User: The target is Alpha-D-ribose 1-methylphosphonate 5-triphosphate synthase subunit PhnH, from Alphaproteobacteria.
Target sequence: MQTAPHPDARERRDNASFHALMMALSRPGTVQELPEPGAGPIAAALLDRECRVYADDAALSGHLRQTGAALVPLAEADHLFVSLDSAAGVTALGAAQVGSFLYPDGGATVIAPARIGEGAHLTLTGPGIDGSVSLQLGGLDPSLWEARRRLCRYPEGIDLFFIDGARVIGLPRSTAVQEG
Starting binder, a 75-residue minibinder: MAKREVSEESIQEVIDFYEEAGYSPTGEPVYADPDKRTAVLQFASEEGLSFVVIVFLDPDGDYVIKLIRRRRRRR

Here is the predicted structure of the unmutated complex.
């Protein structure tokens, strides 16, 4: 039987979630642990009534409404909860906000399911990485990487979190991805 | 000569930029790694918007990425 956390416990979980996300972006490609599985901990840590959010899953959209965030079309959102397992999903990502040179914080934060530790082999380089990081990510359409390269022209771009249960990997706009 | 770490000067420049924009630091800067190649700064506004700025070391200059943590409650 599930019980709701006490208010102090909820704040501690939100802080733990935010810390995991922060570390995932600070050390791209490293696996970080959320205190609970799924998109819920991420939404609780990042969203409130001033956020504009899009989700491609109807059940998740309903849950996200409980954060107070406004549900908006993808092109208007600052946070996207989307599946990137199809060419269509990746094509839709092309409309995401990427910010501007003067205001790169206008770029969207994207949360997508993936399978960490299986699938395509990737090599990551760039800021926050010592040399390179090799990893496998599955559940992602291969067209994602070219689409991402078009969106991410530093300081403009999007920042990605890939989630697999309670595990999360960050892929900030500054990271170069090589397939193979 | 390439930089070997994110400098206190770079951190202070980011602090100055966001303070000029009306935000206040809400904790001391923290390096995310022992080689100081990544620094994390936290900010909030009087309106309760909070966010983190991640400063990455780069040979041509530091990169800055902002991770928004929207306001929970104003005090």
């Amino acid at each position: 039987m599930q019980t709701a956390p006490h208010p102090d416990a909820r704040e501690r979980r939100d802080n733990a979630s935010f810390h995991a996300l922060m570390m995932a972006l600070s050390r791209p490609g490293t696996v970080q642990e959320l205190p609970e599985p799924g998109a819920g901990p991420i939404a609780a840590a990042l969203l409130d009534r001033e956020c504009r959010v899009y989700a491609d899953d109807a059940a998740l959209s309903g849950h996200l409404r409980q954060t107070g965030a406004a549900l908006v079309p993808l092109a208007e959102a600052d946070h996207l909860f989307v599946s990137l397992d199809s060419a269509a999903g990746v094509t839709a990502l092309g409309a995401a906000q990427v910010g501007s040179f003067l205001y790169p914080d206008g770029g969207a934060t994207v949360i997508a399911p993936a399978r960490i530790g299986e699938g395509a082999h990737l090599t990551l380089t760039g800021p926050g990485i010592d040399g390179s990081v090799s990893l496998q990510l599955g559940g992602l359409d291969p067209s994602l990487w070219e689409a991402r390269r078009r969106l991410c022209r530093y300081p403009e771009g999007i920042d990605l979190f890939f989630i697999d249960g309670a595990r999360v990997i960050g892929l900030p706009r500054s990271t170069a991805v090589q397939e193979g | 000569m390439a930089k070997r770490e994110v400098s206190e000067e770079s951190i202070q420049e980011v602090i100055d930029f966001y303070e000029e924009a009306g935000y206040s630091p809400t904790g001391e800067p923290v390096y995310a790694d022992p080689d100081k190649r990544t620094a994390v700064l936290q900010f909030a506004s009087e309106e309760g918007l909070s966010f983190v700025v991640i400063v990455f070391l780069d040979p041509d200059g530091d990169y800055v990425i902002k991770l928004i943590r929207r306001r929970r409650r104003r005090r």
All structures and binding effects discussed here are computed estimates, and no experiment has tested them. If Arg69Phe + Arg70Ser were made in the binder, would you call the result a stronger or weaker binder?

Reply: Weaker, by the prediction. In the parent, Arg69, at the end of strand 3, lightly touches the target's Phe18 and Ala45, and Arg70, in the loop after it, grazes the target's Asp48. With Phe69 and Ser70 the model no longer settles on a reliable way of docking. Losing two positive charges near an acidic residue may contribute, but the pair can't be separated. The parent stays.

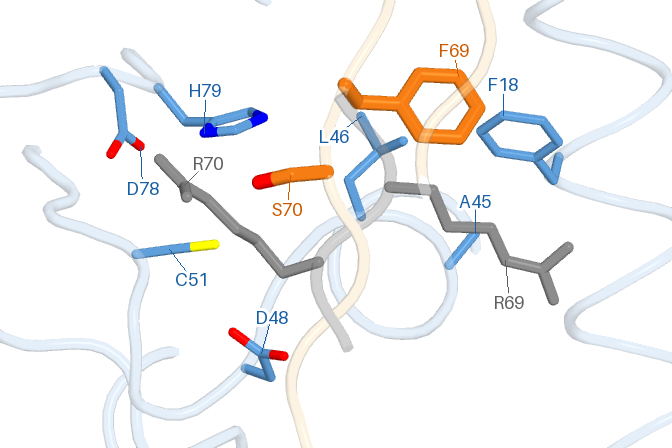
Arg69Phe + Arg70Ser laid onto the parent's pose, with the old side chains gray, the new ones orange and target residues, including Phe18, Ala45 and Asp48, blue. Here and below, any dashes link polar atoms that lie close in one sampled model; the text counts only contacts that most of the models share.

User: Would one anticipate the Arg69Thr + Arg71Tyr mutant to bind the target less well than the parent?

Reply: Yes, weaker binding is predicted. Arg69 has its slight contact with the target's Phe18 and Ala45, and loop residue Arg71 lightly meets the target's Asp48. Neither contact survives in a dependable pose once Thr69 and Tyr71 are in place. Both replacements remove positive charge beside Asp48, a plausible cost, though neither is tested alone here. The parent is unchanged.

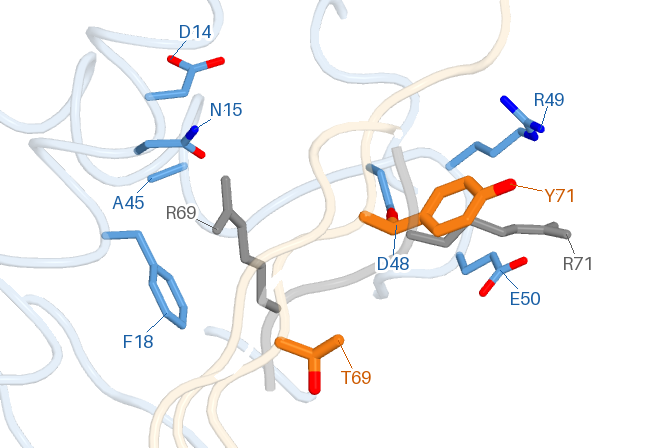
Arg69Thr + Arg71Tyr near the target's Phe18, Ala45 and Asp48.

User: I would like to ask, if you don't mind, whether Ile54Met is bad news for the binding of the binder.

Reply: Yes, the prediction is bad news: plainly weaker. Ile54 is in strand 2, where it rests against the target's Ser26. With Met54 the binder has no well-defined place on the target. Both side chains are nonpolar and the contact is small, so the contacts alone don't explain the drop. The parent keeps Ile54.

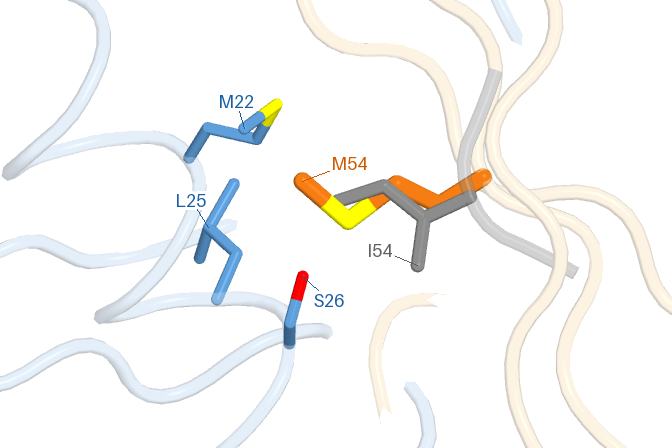
Ile54Met beside the target's Met22, Leu25 and Ser26.

User: If Val40Phe + Tyr63Ile were made, would the result be a stronger or weaker binder?

Reply: Weaker is the expectation. Val40, in strand 1, sits against the target's Met22, while Tyr63, in strand 3, just reaches the target's Tyr154. The mutant yields no trustworthy pose. Phe40 is much bulkier than valine and may not fit against Met22, but Tyr63 changes too, so the blame can't be assigned. The parent stands.

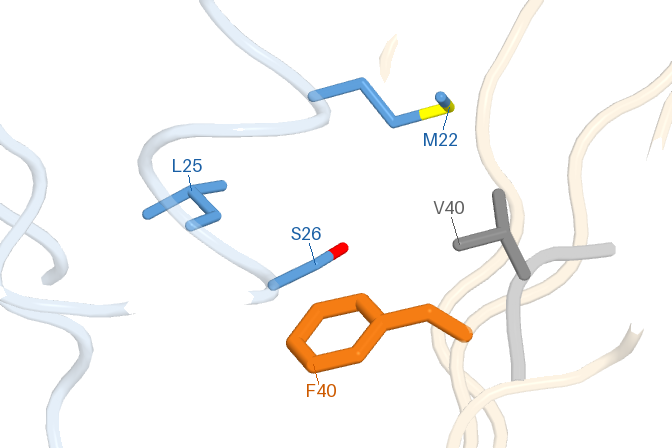
Val40Phe, with the target's Met22, Leu25 and Ser26.

User: Would one anticipate the Thr38Ile + Val52Arg mutant to bind less well than the parent?

Reply: Yes, the predicted binding is weaker. Thr38, in strand 1, lies against the target's Ser26, and Val52, in strand 2, against the target's Phe18. With both replaced, the modelled docking becomes unreliable. Thr38Ile gives up a polar group beside a serine, and Val52Arg puts a charge where a nonpolar side chain met an aromatic ring. Either could hurt; the result doesn't say which. The parent is kept.

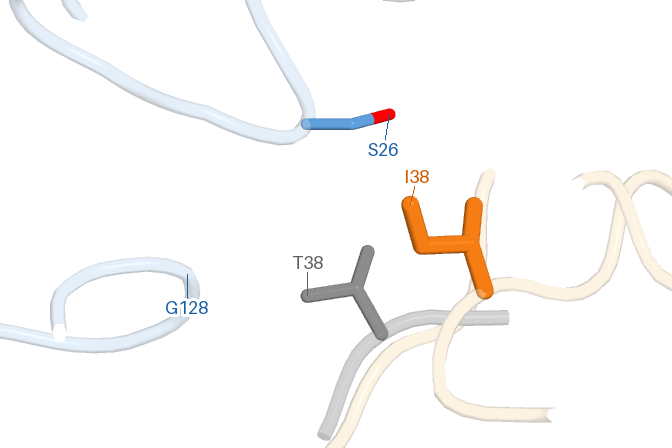
Thr38Ile beside the target's Ser26 and Gly128.

User: Is Asp33Glu + Val64Ile bad news for binding?

Reply: Yes, predicted to be so, and plainly. Loop residue Asp33 comes near the target's Arg27, and Val64, in strand 3, makes slight contact with the target's Tyr154. Afterwards, no dependable pose remains. Yet Glu33 keeps the negative charge and Ile64 stays nonpolar, so the contacts give no clear reason. The parent carries on without either replacement.

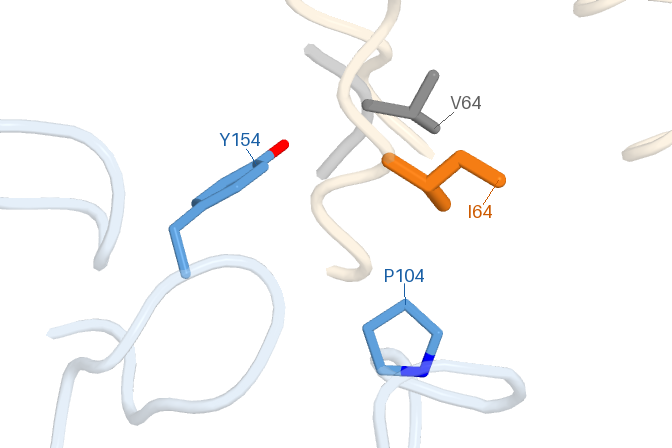
Val64Ile near the target's Pro104 and Tyr154.

User: Suppose Val52Lys + Arg69Leu were made: a stronger or weaker binder?

Reply: Weaker, according to the model. Val52 loses its contact with the target's Phe18, and Arg69 its light touch on Phe18 and Ala45, as the pose becomes uncertain. Lysine brings charge to a nonpolar contact, while leucine removes charge from the arginine-rich end. Either may matter, and they are not separated. The parent remains as it was.

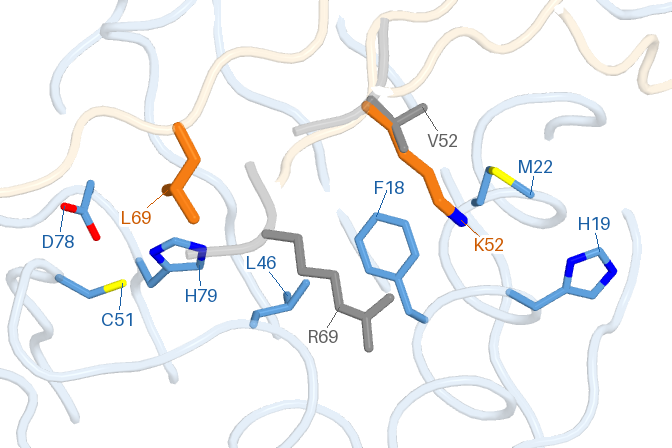
Val52Lys + Arg69Leu laid onto the parent's pose, near the target's Phe18, Met22 and Leu46.

User: Would the Phe56Ala + Ile68Leu mutant be expected to bind less well than the parent?

Reply: No, much stronger binding is predicted. In strand 2, Phe56 lies against the target's Ser26 and Pro127; Ala56 keeps only Pro127. In strand 3, Ile68 just reaches the target's Leu46, whereas Leu68 meets Phe18, Leu21, Met22, Leu25, Leu46 and Phe161. A nonpolar side chain suits that greasy group, which probably helps, though the smaller Ala56 may also matter. Elsewhere, Ala32 trades its backbone hydrogen bond to the target's Arg27 for contact with Met23, and Val64 gains Pro127. This mutant becomes the parent.

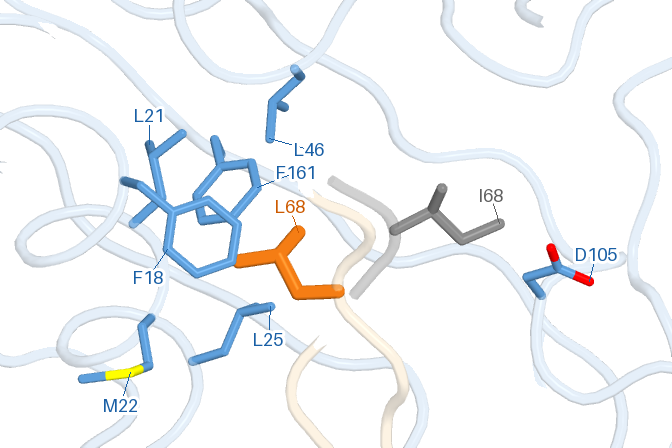
Ile68Leu among the target's Phe18, Leu21, Met22, Leu25, Leu46 and Phe161.

User: On that new parent, is Asp33Glu + Arg71Phe bad news?

Reply: Yes, very bad news by the prediction. Arg71 now shares a backbone-to-backbone hydrogen bond with the target's Ala45 and lies against Leu46, Leu47 and Asp48; Asp33 still only brushes the target's Arg27. The mutant has no convincing pose. Phe71 can't offer a positive charge to Asp48, a likely handicap, but Asp33Glu came with it. The parent stays.

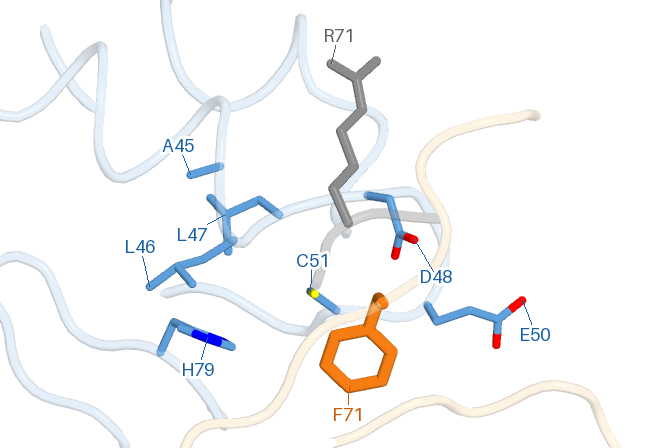
Arg71Phe near the target's Ala45, Leu46, Leu47 and Asp48.

User: If Arg37Glu were made, would you call the result stronger or weaker?

Reply: Much weaker, as predicted. Arg37 sits in the loop before strand 1 and forms a salt bridge with the target's Asp130. Glu37 would bring a negative charge toward a negative charge, so attraction probably turns to repulsion, and the model finds no firm docking. As this is a lone replacement, the loss belongs to it. The parent keeps Arg37.

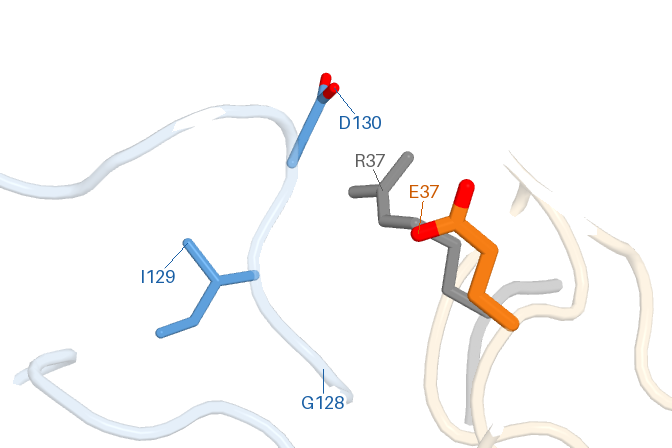
Arg37Glu facing the target's Gly128, Ile129 and Asp130.

User: Would one anticipate the Lys66Ile mutant to bind less well than the parent?

Reply: No, far better binding is anticipated from the model. Lys66, in strand 3, has a salt bridge with the target's Asp159 and touches Leu25, but its charge also lies close to the target's Arg173. Ile66 gives up the salt bridge, keeps Leu25 and adds Pro172. The likely reason is that a nonpolar side chain suits those two neighbors and escapes the like charge. Arg37 also gains contact with the target's Gly128. Lys66Ile joins Phe56Ala and Ile68Leu in the new parent.

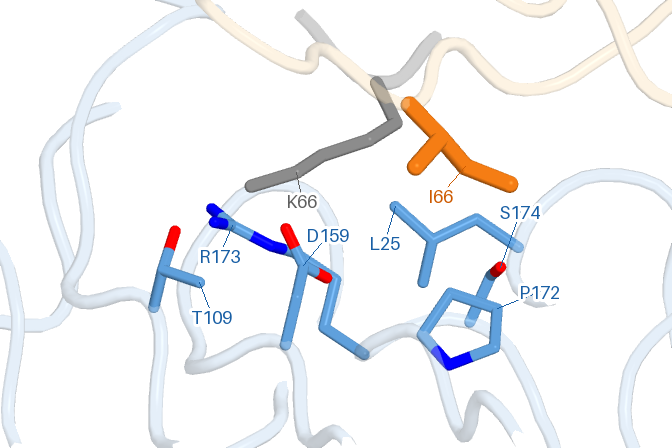
Lys66Ile among the target's Leu25, Asp159, Pro172 and Arg173.

User: I'd like to ask whether Leu67Phe + Arg70Gln is bad news for this parent.

Reply: Yes, the predicted loss is large. Leu67, in strand 3, fits against the target's Pro104 and Asp105. Arg70 makes a hydrogen bond to the target's Asn15 and lies against Phe18. With both replaced, no pose can be relied on. Phe67 is larger and Gln70 lacks the charge, but this mutant can't tell us which matters. The parent is retained.

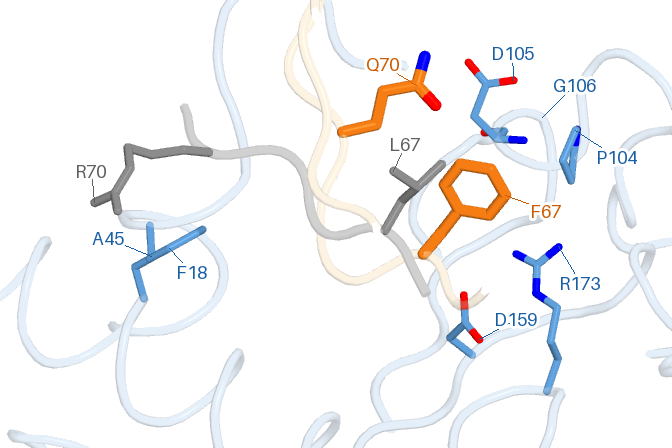
Leu67Phe + Arg70Gln, near the target's Phe18, Pro104 and Asp105.

User: If Val40Ile were made, would the binder be stronger or weaker?

Reply: Neither; the prediction is comparable to before. Val40 touches the target's Met22 from strand 1, and Ile40 does the same. The two side chains are both nonpolar and differ little in size, which probably explains the small effect. With no clear gain, the parent retains Val40.

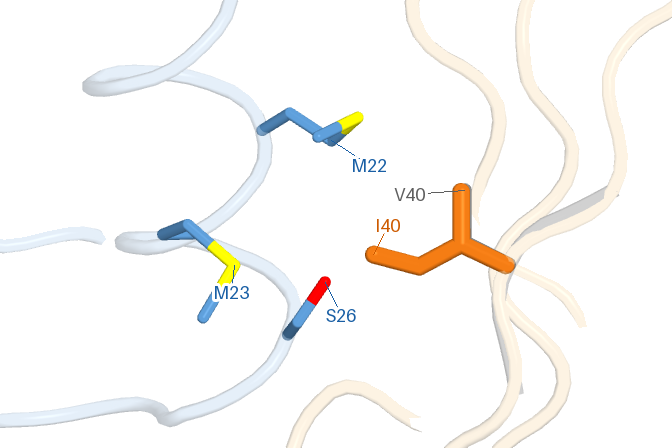
Val40Ile beside the target's Met22, Met23 and Ser26.

User: Would the Leu41Val + Arg74Glu mutant be expected to bind less well than the parent?

Reply: No, comparable binding is predicted. Leu41, in strand 1, has no steady contact with the target, and neither does Val41. Arg74, near the chain's end, lies close to the target's Arg10, a like charge. Glu74 removes that clash of charges but makes no steady contact of its own, which may be why little changes. The parent is not replaced.

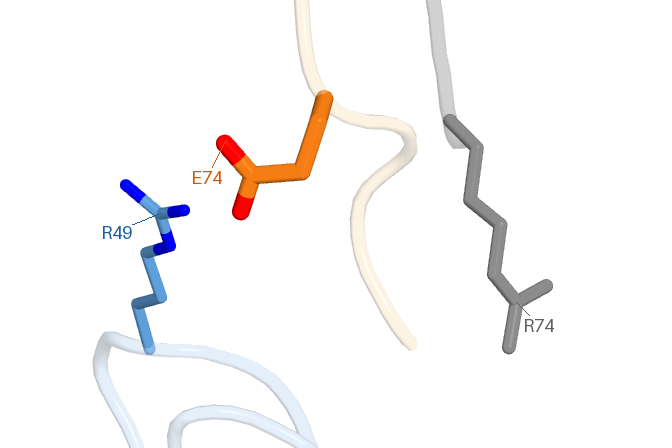
Arg74Glu near the target's Arg49, with the old binder laid onto the new pose.

User: Is Leu67Phe, this time alone, bad news?

Reply: Yes, again with a large predicted loss. Leu67's contact with the target's Pro104 and Asp105 is not kept in any dependable pose. Phenylalanine is also nonpolar, so its greater size is the likelier problem. This shows that Leu67Phe is damaging by itself; the effect of Arg70Gln remains unknown. The parent keeps Leu67.

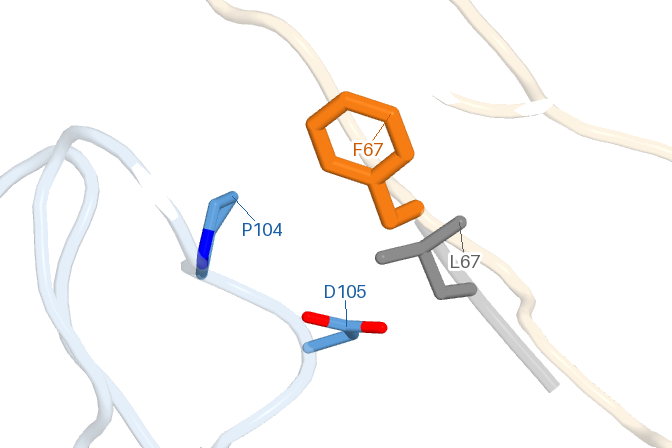
Leu67Phe at the target's Pro104 and Asp105.

User: And if Arg71Leu were made, stronger or weaker?

Reply: Much weaker, on the prediction. Arg71 has its backbone hydrogen bond with the target's Ala45 and contacts with Leu46, Leu47 and Asp48. Leu71 keeps only Asp48. Nearby, Arg69 loses its salt bridge with Asp48, and Arg72 its contact with the same residue. Losing positive charge beside Asp48 probably disturbs this whole end of the binder. The parent stays.

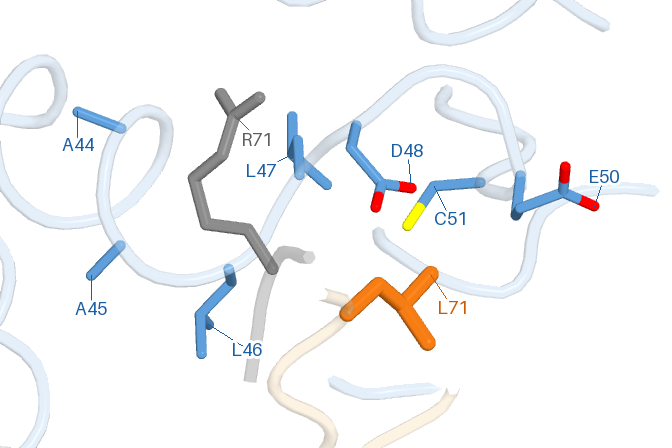
Arg71Leu near the target's Ala45, Leu46, Leu47 and Asp48.

User: Which design is best overall, and what does this target want from a binder?

Reply: The best is the parent carrying Phe56Ala, Ile68Leu and Lys66Ile, predicted to bind far more strongly than the start.
Final binder: MAKREVSEESIQEVIDFYEEAGYSPTGEPVYADPDKRTAVLQFASEEGLSFVVIVALDPDGDYVIILLRRRRRRR

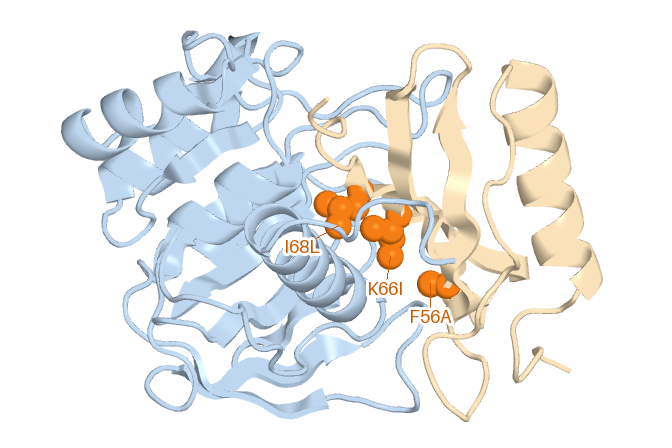
The whole final complex, target pale blue and binder pale orange, with the replaced side chains at 56, 66 and 68 as orange spheres.

The predictions favor a nonpolar strand 3. Leu68 reaches the target's Phe18, Leu21, Met22, Leu25, Leu46 and Phe161; Ile66 meets Leu25 and Pro172, and does better than lysine despite the lost salt bridge. Leu67 suits Pro104 and Asp105, where phenylalanine is predicted to fail.

They also favor positive charge where the target is acidic. Arg37 pairs with Asp130, and a glutamate there is strongly disfavored. Arg69 pairs with Asp48 and Glu50, and Arg72 with Glu50. Arg71 holds Ala45 through its backbone and lies beside Asp48; leucine alone is costly there. Every replacement of Arg69 did poorly, but always with a partner.

On strands 1 and 2, position 40 accepts valine or isoleucine against Met22, while phenylalanine is doubtful, having been tried only with Tyr63Ile. Position 52 seems to want a small nonpolar side chain by Phe18: arginine and lysine both did badly, though never alone. Ile54 is best left as it is, since even methionine is predicted to weaken binding. Ala56 came together with Leu68, so its own share is unknown.

So the predictions advise against acidic residues facing Asp130, extra bulk at 67 and the loss of Arg71. Changes at 41 and 74, made together, appear to matter little.